# A nanobody against a bacterial tail assembly chaperone

Target, tail assembly chaperone: MSKVIDLGVLVKESLEFVVPNGDKFVIPGNISTIFTMKLSKYQQEIGELEDNEKAINTMKTMVLDILSLDKNQTVDMNYIDTNLDDLRFLKAIIESMMEHIRDISKDPN

Starting nanobody, numbered sequentially: QVQLQESGGGLVQAGGSLRLSCAASGSIDDILYMGWYRQAPGKQREFVAISFSVGDSAAGSVKGRFTISRDNAKNTVYLQMNSLEPEDTAVYYCNVFTLDGRYWGQGTQVTVSA

Co-folded model of the target and the binder:
Amino acid sequence: MSKVIDLGVLVKESLEFVVPNGDKFVIPGNISTIFTMKLSKYQQEIGELEDNEKAINTMKTMVLDILSLDKNQTVDMNYIDTNLDDLRFLKAIIESMMEHIRDISKDPN
Amino acid sequence: QVQLQESGGGLVQAGGSLRLSCAASGSIDDILYMGWYRQAPGKQREFVAISFSVGDSAAGSVKGRFTISRDNAKNTVYLQMNSLEPEDTAVYYCNVFTLDGRYWGQGTQVTVSA
Repeated sequence: MSKVIDLGVLVKESLEFVVPNGDKFVIPGNISTIFTMKLSKYQQEIGELEDNEKAINTMKTMVLDILSLDKNQTVDMNYIDTNLDDLRFLKAIIESMMEHIRDISKDPN
Repeated sequence: QVQLQESGGGLVQAGGSLRLSCAASGSIDDILYMGWYRQAPGKQREFVAISFSVGDSAAGSVKGRFTISRDNAKNTVYLQMNSLEPEDTAVYYCNVFTLDGRYWGQGTQVTVSA
């Protein structure tokens, strides 16, 4: 007799971003620990950078990595600079992603 | 424009605790993150901790002893400082990063006696 542990029940709701140009990005309900650590590193870098341009560029890199989690999309820094060069967009994506990670990490009741 | 009101500094014995507060007012909807920095006499200002609306990070030198938290309803960030050491003596500055720039508080003195 084998015991079955179905890891799929731990996968949470996906997160969708809709860009003003109409593009959609779907972020999965399971995020790797390596990626989560990478985001924490970006947050520390932003805190350590007193230069606003460098902090904004770090935010753009962070957003690029987040949107790249949608394996059905191809995105690069030129896409970010063309379609998402607005701090309000960058902020919304980063905050929604941080909340998504927090929700994934919580024990289900 | 964002205005910052820092409080909670003071004199404390080594091993003691303090809680710093920084309340933000004005154009607060634009705040991306709030954080704490410190500057000891004769040293450059250094990062202590940062809080986004979700998620936090702290410098290695204070990790485990200092905890940052945020009350979003009050737009106030707190720094709970435990197991204080004389080396933690510094002026502690609140900082906010907003859509139109960075704002710094005037600083609050923390002095930890042996």

All structures and binding changes here are computed, not measured.

## CDR2 and its neighbouring loops

The first trial mutates binder Ser53, which grazes target Glu95, to Arg. Predicted affinity improves greatly, and this design becomes the reference for comparison. Arg53 lies against Glu95 and forms salt bridges with it and target Glu99. A long, positive side chain probably suits this acidic helix face.

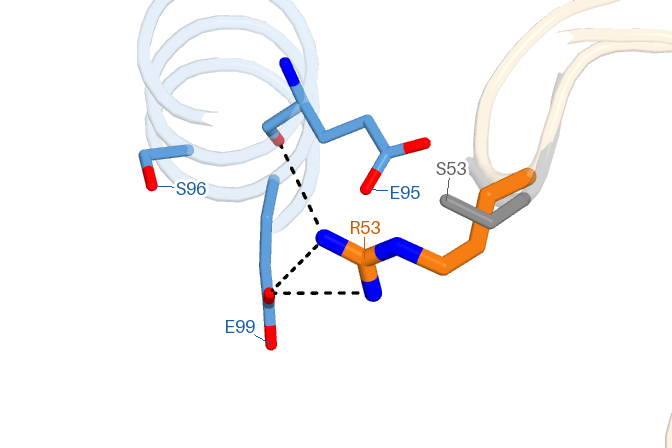
Ser53 to Arg beside target Glu95 and Glu99, with the old side chain gray, the new one orange and target residues blue. The close-ups each come from a single predicted structure, whose polar contacts are dashed; some don't hold up in repeat predictions, and the text doesn't count them.

The next trial combines Phe52 to Trp, Arg53 to Ser and Leu99 to Val. The original residues touch target Gln43 and Ile46, Glu95 and Glu99, and Leu87 and Arg88, respectively. This binder is predicted to match the reference, which stays. Trp52 and Val99 keep their partners, while Ser53 loses the salt bridges, so the other mutations may offset that loss.

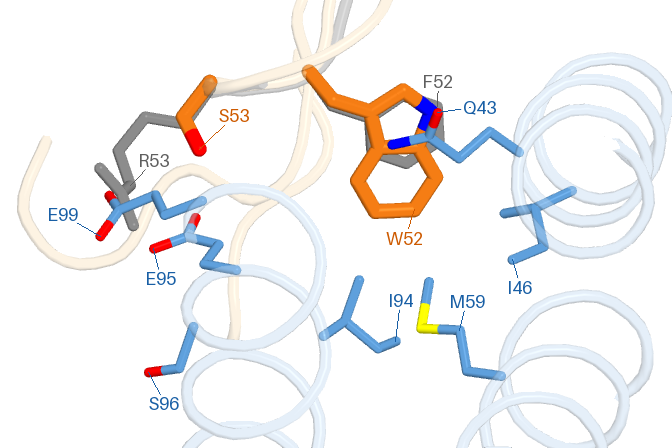
Phe52 to Trp and Arg53 to Ser, with target Gln43, Ile46, Glu95 and Glu99.

Binder Gly55, barely in contact with target Gln43, is mutated to Tyr. The computed outcome against the reference is a large loss. Tyr55 hydrogen-bonds to target Ser40 and meets Gln43 and Met98, but binder Val54 loses its backbone hydrogen bond to Gln43. The ring may distort the loop.

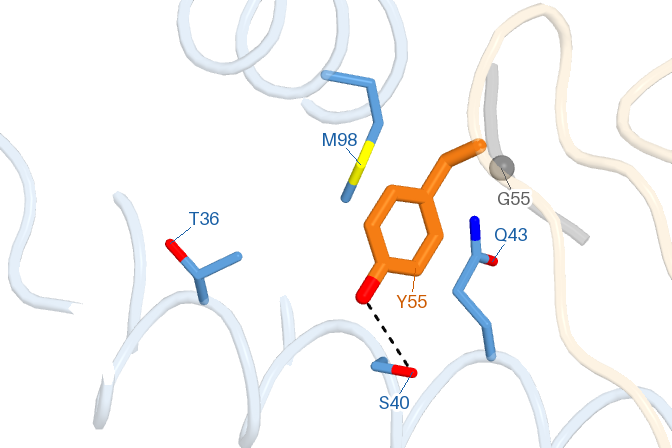
Gly55 to Tyr, with target Ser40, Gln43 and Met98.

In CDR1, Leu32 rests on target Met59 and Lys91. If it is mutated to Val, binding is predicted to go down. Val32 reaches only Met59, which binder Tyr33 and Phe97 no longer touch. The shorter side chain probably underfills this patch.

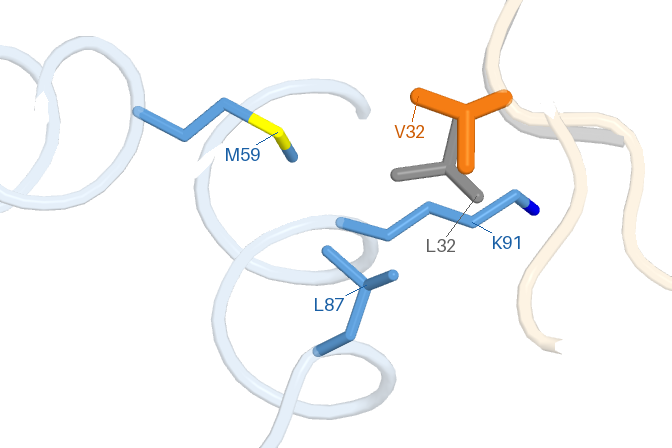
Leu32 to Val, with target Met59 and Lys91.

Another trial mutates Gly55, at the edge of target Gln43, to Leu. The binder is expected to bind much less tightly. Leu55 contacts target Met98 and bonds to Gln43 through its backbone, but Val54 again loses its own bond. The shared result with Tyr suggests that the loop needs glycine's small size or backbone freedom.

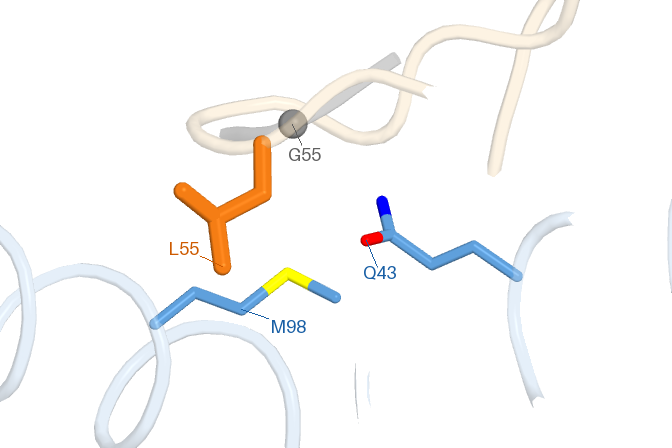
Gly55 to Leu, with target Gln43 and Met98.

Leu32 to Phe, Ala58 to Tyr and Leu99 to Thr come together. Leu32 touches target Met59 and Lys91, Ala58 skims Gln44, and Leu99 meets Leu87 and Arg88. Relative to the reference, the modelled association is about the same, and the set is dropped. Phe32 adds target Ile94, Thr99 adds Lys91, and the Tyr58 backbone bonds to Gln44. Packing lost at binder Tyr33, Ile50 and Phe97 may cancel these additions.

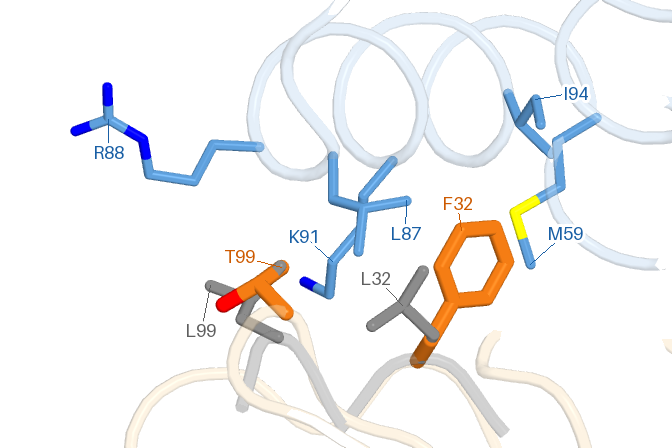
Leu32 to Phe and Leu99 to Thr, with target Met59, Leu87, Arg88, Lys91 and Ile94.

## The face toward target Ile46 and Glu50

Binder Tyr33, lying against target Ile46 and Met59, is mutated to Trp. Predicted affinity is essentially unchanged, so Tyr stays. Trp33 also reaches target Ala55, but binder Phe97 loses Met59. The larger ring seems only to redistribute the packing.

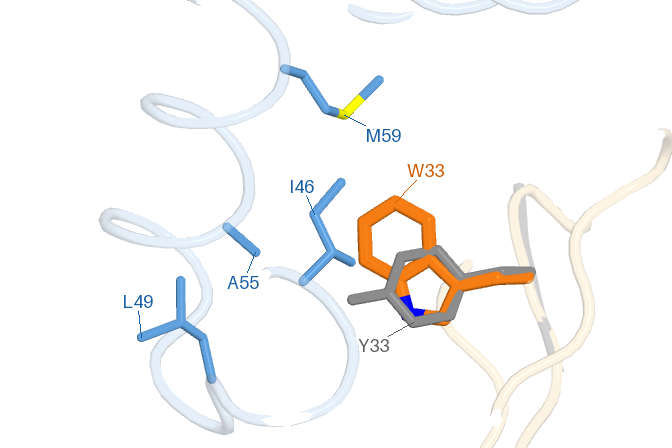
Tyr33 to Trp, with target Ile46, Ala55 and Met59.

Arg102 of the binder's CDR3 lies along target Glu50 and hydrogen-bonds to its backbone and to Asn52. The binder with Arg102 to Lys is predicted to underperform the reference by far. Lys102 still touches Glu50 and bonds to the target Leu49 backbone, but the Asn52 bond disappears, as does the salt bridge from binder Arg45 to Glu50. Since charge is preserved, arginine's branched array of hydrogen-bond donors probably matters.

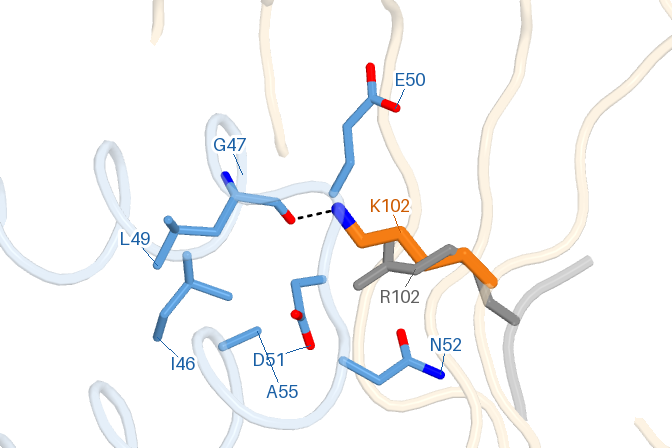
Arg102 to Lys, with target Leu49, Glu50 and Asn52.

Phe52 to Trp is now tried alone, where Phe touches target Gln43 and Ile46. The computed outcome is a gain, and this design becomes the reference. Trp52 keeps both partners, reaches target Ile94 and hydrogen-bonds to the Gln43 backbone. The broader ring probably spans the neighbouring helices better.

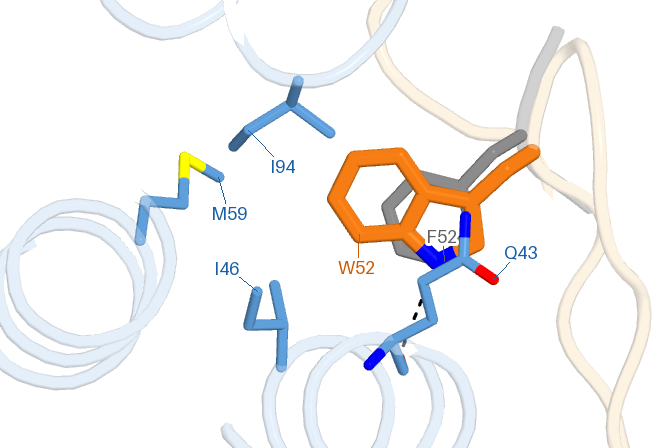
Phe52 to Trp, with target Gln43, Ile46 and Ile94.

## Loop contacts around target Lys91 and Met59

The next trial combines Asp30 to Gly, Ile50 to Thr and Leu99 to Thr. Asp30 brushes target Lys91, Ile50 rests on Gly47, and Leu99 touches Leu87 and Arg88. With these mutations, binding is predicted to go up, and all enter the reference. Gly30 and Thr50 make only faint contact, and Thr99 keeps its partners. Binder Ser57 and Ala58 gain hydrogen bonds to target Gln44, while Trp52 loses its bond to Gln43. CDR2 may settle more favorably, but no single mutation can be credited.

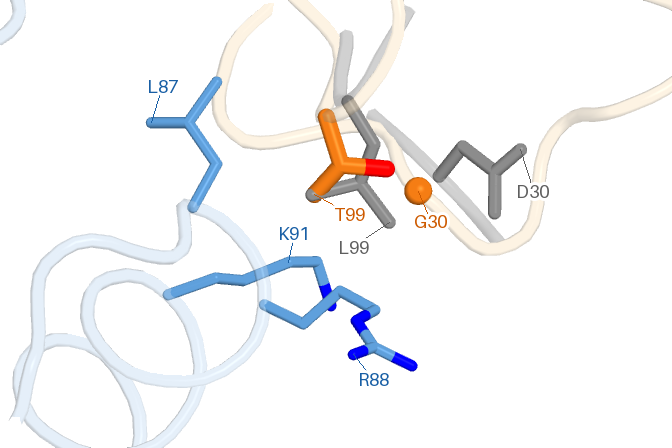
Leu99 to Thr and Asp30 to Gly, with target Leu87, Arg88 and Lys91.

Gly30 to Asp and Trp52 to Phe are then paired with Phe97 to Tyr. Gly30 grazes target Lys91, Trp52 touches Gln43, Ile46 and Ile94, and Phe97 touches Asn52, Ile56 and Met59. This binder is expected to bind much less tightly. Asp30 remains peripheral, Phe52 loses Ile94, and Tyr97 loses Ile56. Giving up Trp probably contributes, though the effects are not separated.

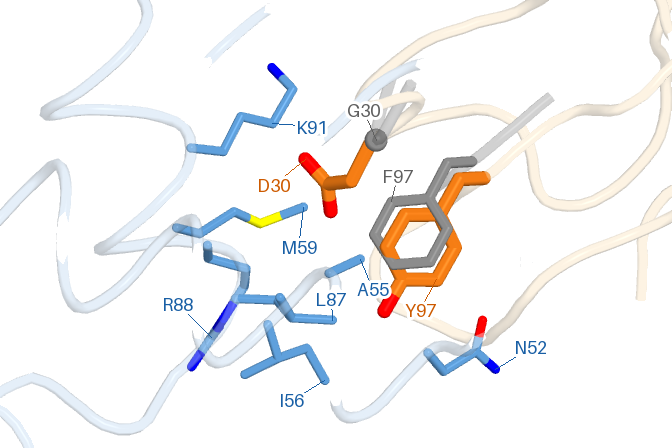
Phe97 to Tyr and Gly30 to Asp, with target Asn52, Ile56, Met59, Arg88 and Lys91.

Phe97, against target Asn52, Ile56 and Met59, is next mutated to Leu alone. Relative to the reference, the modelled association weakens. Leu97 misses Ile56 and scarcely reaches the others, suggesting that the phenyl ring fills this site better.

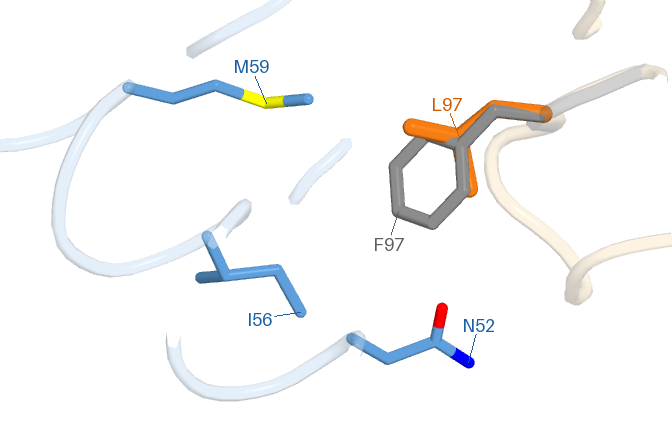
Phe97 to Leu, with target Asn52, Ile56 and Met59.

Ile31 to Arg, Thr50 to Val and Thr99 to Glu are tested together. Ile31 skims target Lys91 and Glu95, Thr50 skims Gln43 and Gly47, and Thr99 touches Leu87 and Arg88. Predicted affinity is greatly reduced. Arg31 and Val50 make little contact, while Glu99 trades Leu87 for a salt bridge with Lys91. Binder Asp29 loses its bond to Lys91, Trp52 loses Ile94, and Phe97 loses Ile56. These losses may outweigh the new charge pair.

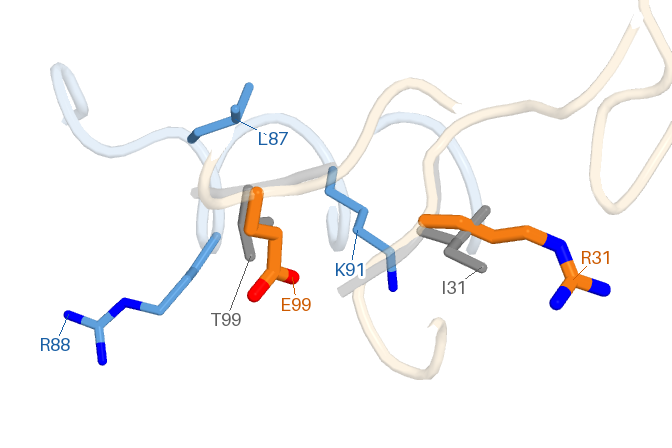
Thr99 to Glu and Ile31 to Arg, with target Leu87, Arg88 and Lys91.

## Around target Glu95 and the loop edges

Another trial combines Thr50 to Ile, Arg53 to Lys and Ala58 to Tyr. Thr50 lightly touches target Gln43 and Gly47, Arg53 pairs with Glu95, and the Ala58 backbone bonds to Gln44. This binder is predicted to match the reference and is not kept. Ile50 rests on Gly47, Tyr58 retains the backbone bond, and Lys53 pairs with target Glu99. Either positive residue may therefore serve at position 53.

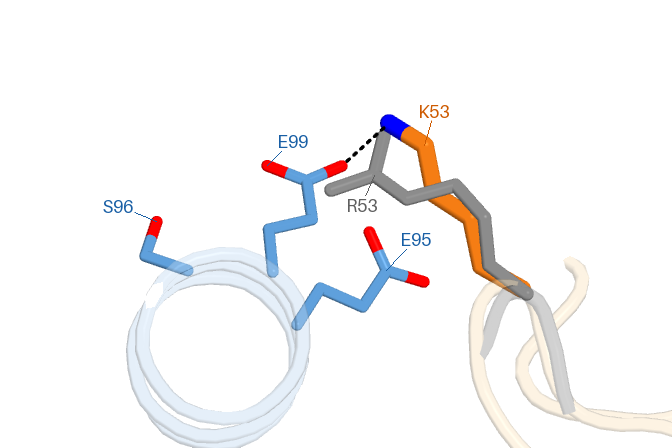
Arg53 to Lys, with target Glu95 and Glu99.

Binder Asp29, whose backbone hydrogen-bonds to target Lys91, is mutated to Gly. The computed outcome is no clear change, so Asp stays. Gly29 has no persistent target contact, suggesting that this bond contributes little.

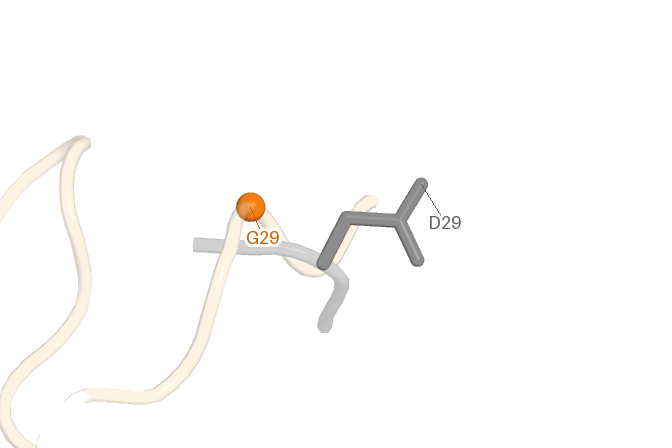
Asp29 to Gly, with the old binder overlaid on the new pose and no target residue close enough to draw.

Trp52 to Ser, Arg53 to Lys and Thr99 to Gln are combined. The original residues touch target Gln43, Ile46 and Ile94, Glu95, and Leu87 and Arg88, respectively. With these mutations, binding is predicted to fall sharply. The binder cannot be placed reliably, so its contacts offer no explanation. Removing the large ring is a plausible but unisolated cause.

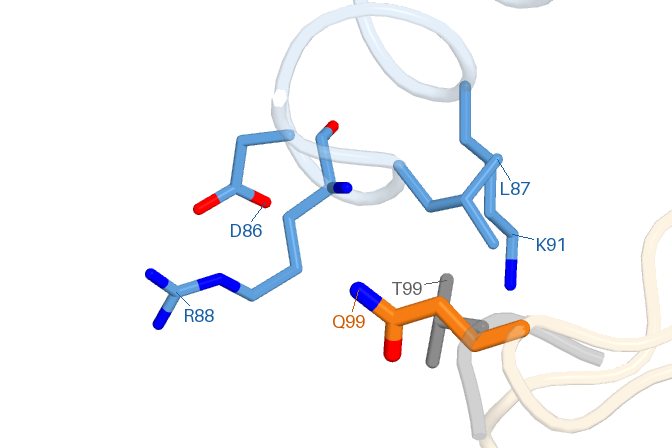
Thr99 to Gln, with target Leu87, Arg88 and Lys91.

## The interface as a whole

The best design carries Asp30 to Gly, Ile50 to Thr, Phe52 to Trp, Ser53 to Arg and Leu99 to Thr. It has a confidently modelled interface and is predicted to bind far better than the start.

Final nanobody: QVQLQESGGGLVQAGGSLRLSCAASGSIDGILYMGWYRQAPGKQREFVATSWRVGDSAAGSVKGRFTISRDNAKNTVYLQMNSLEPEDTAVYYCNVFTTDGRYWGQGTQVTVSA

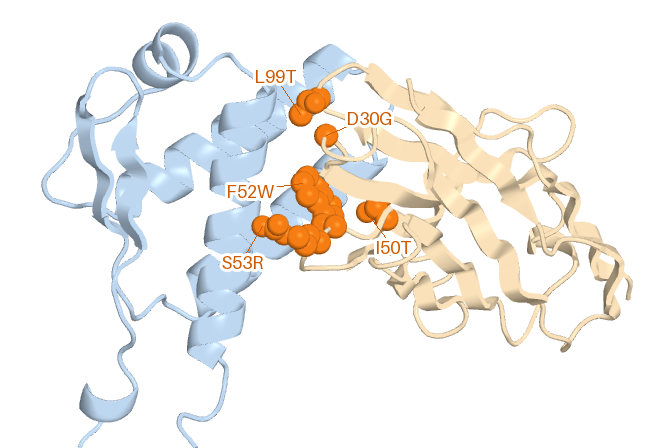
The final complex, with the target pale blue, the binder pale orange and side chains that differ from the start as orange spheres.

The predictions favor a positive side chain at binder position 53, facing target Glu95 and Glu99, and Trp at 52, spanning target Gln43, Ile46 and Ile94. They also favor Arg at binder 102 for hydrogen bonds around target Glu50 and Asn52. Near target Met59, substantial hydrophobic side chains suit the binder: Leu at 32, Phe at 97, and Tyr or Trp at 33. Gly30, Thr50 and Thr99 are supported only as a group.

The predictions disfavor bulky replacements for binder Gly55, shrinking Leu32 or Phe97, and Lys in place of Arg102. Added contacts appear to help little when they displace existing packing or hydrogen bonds.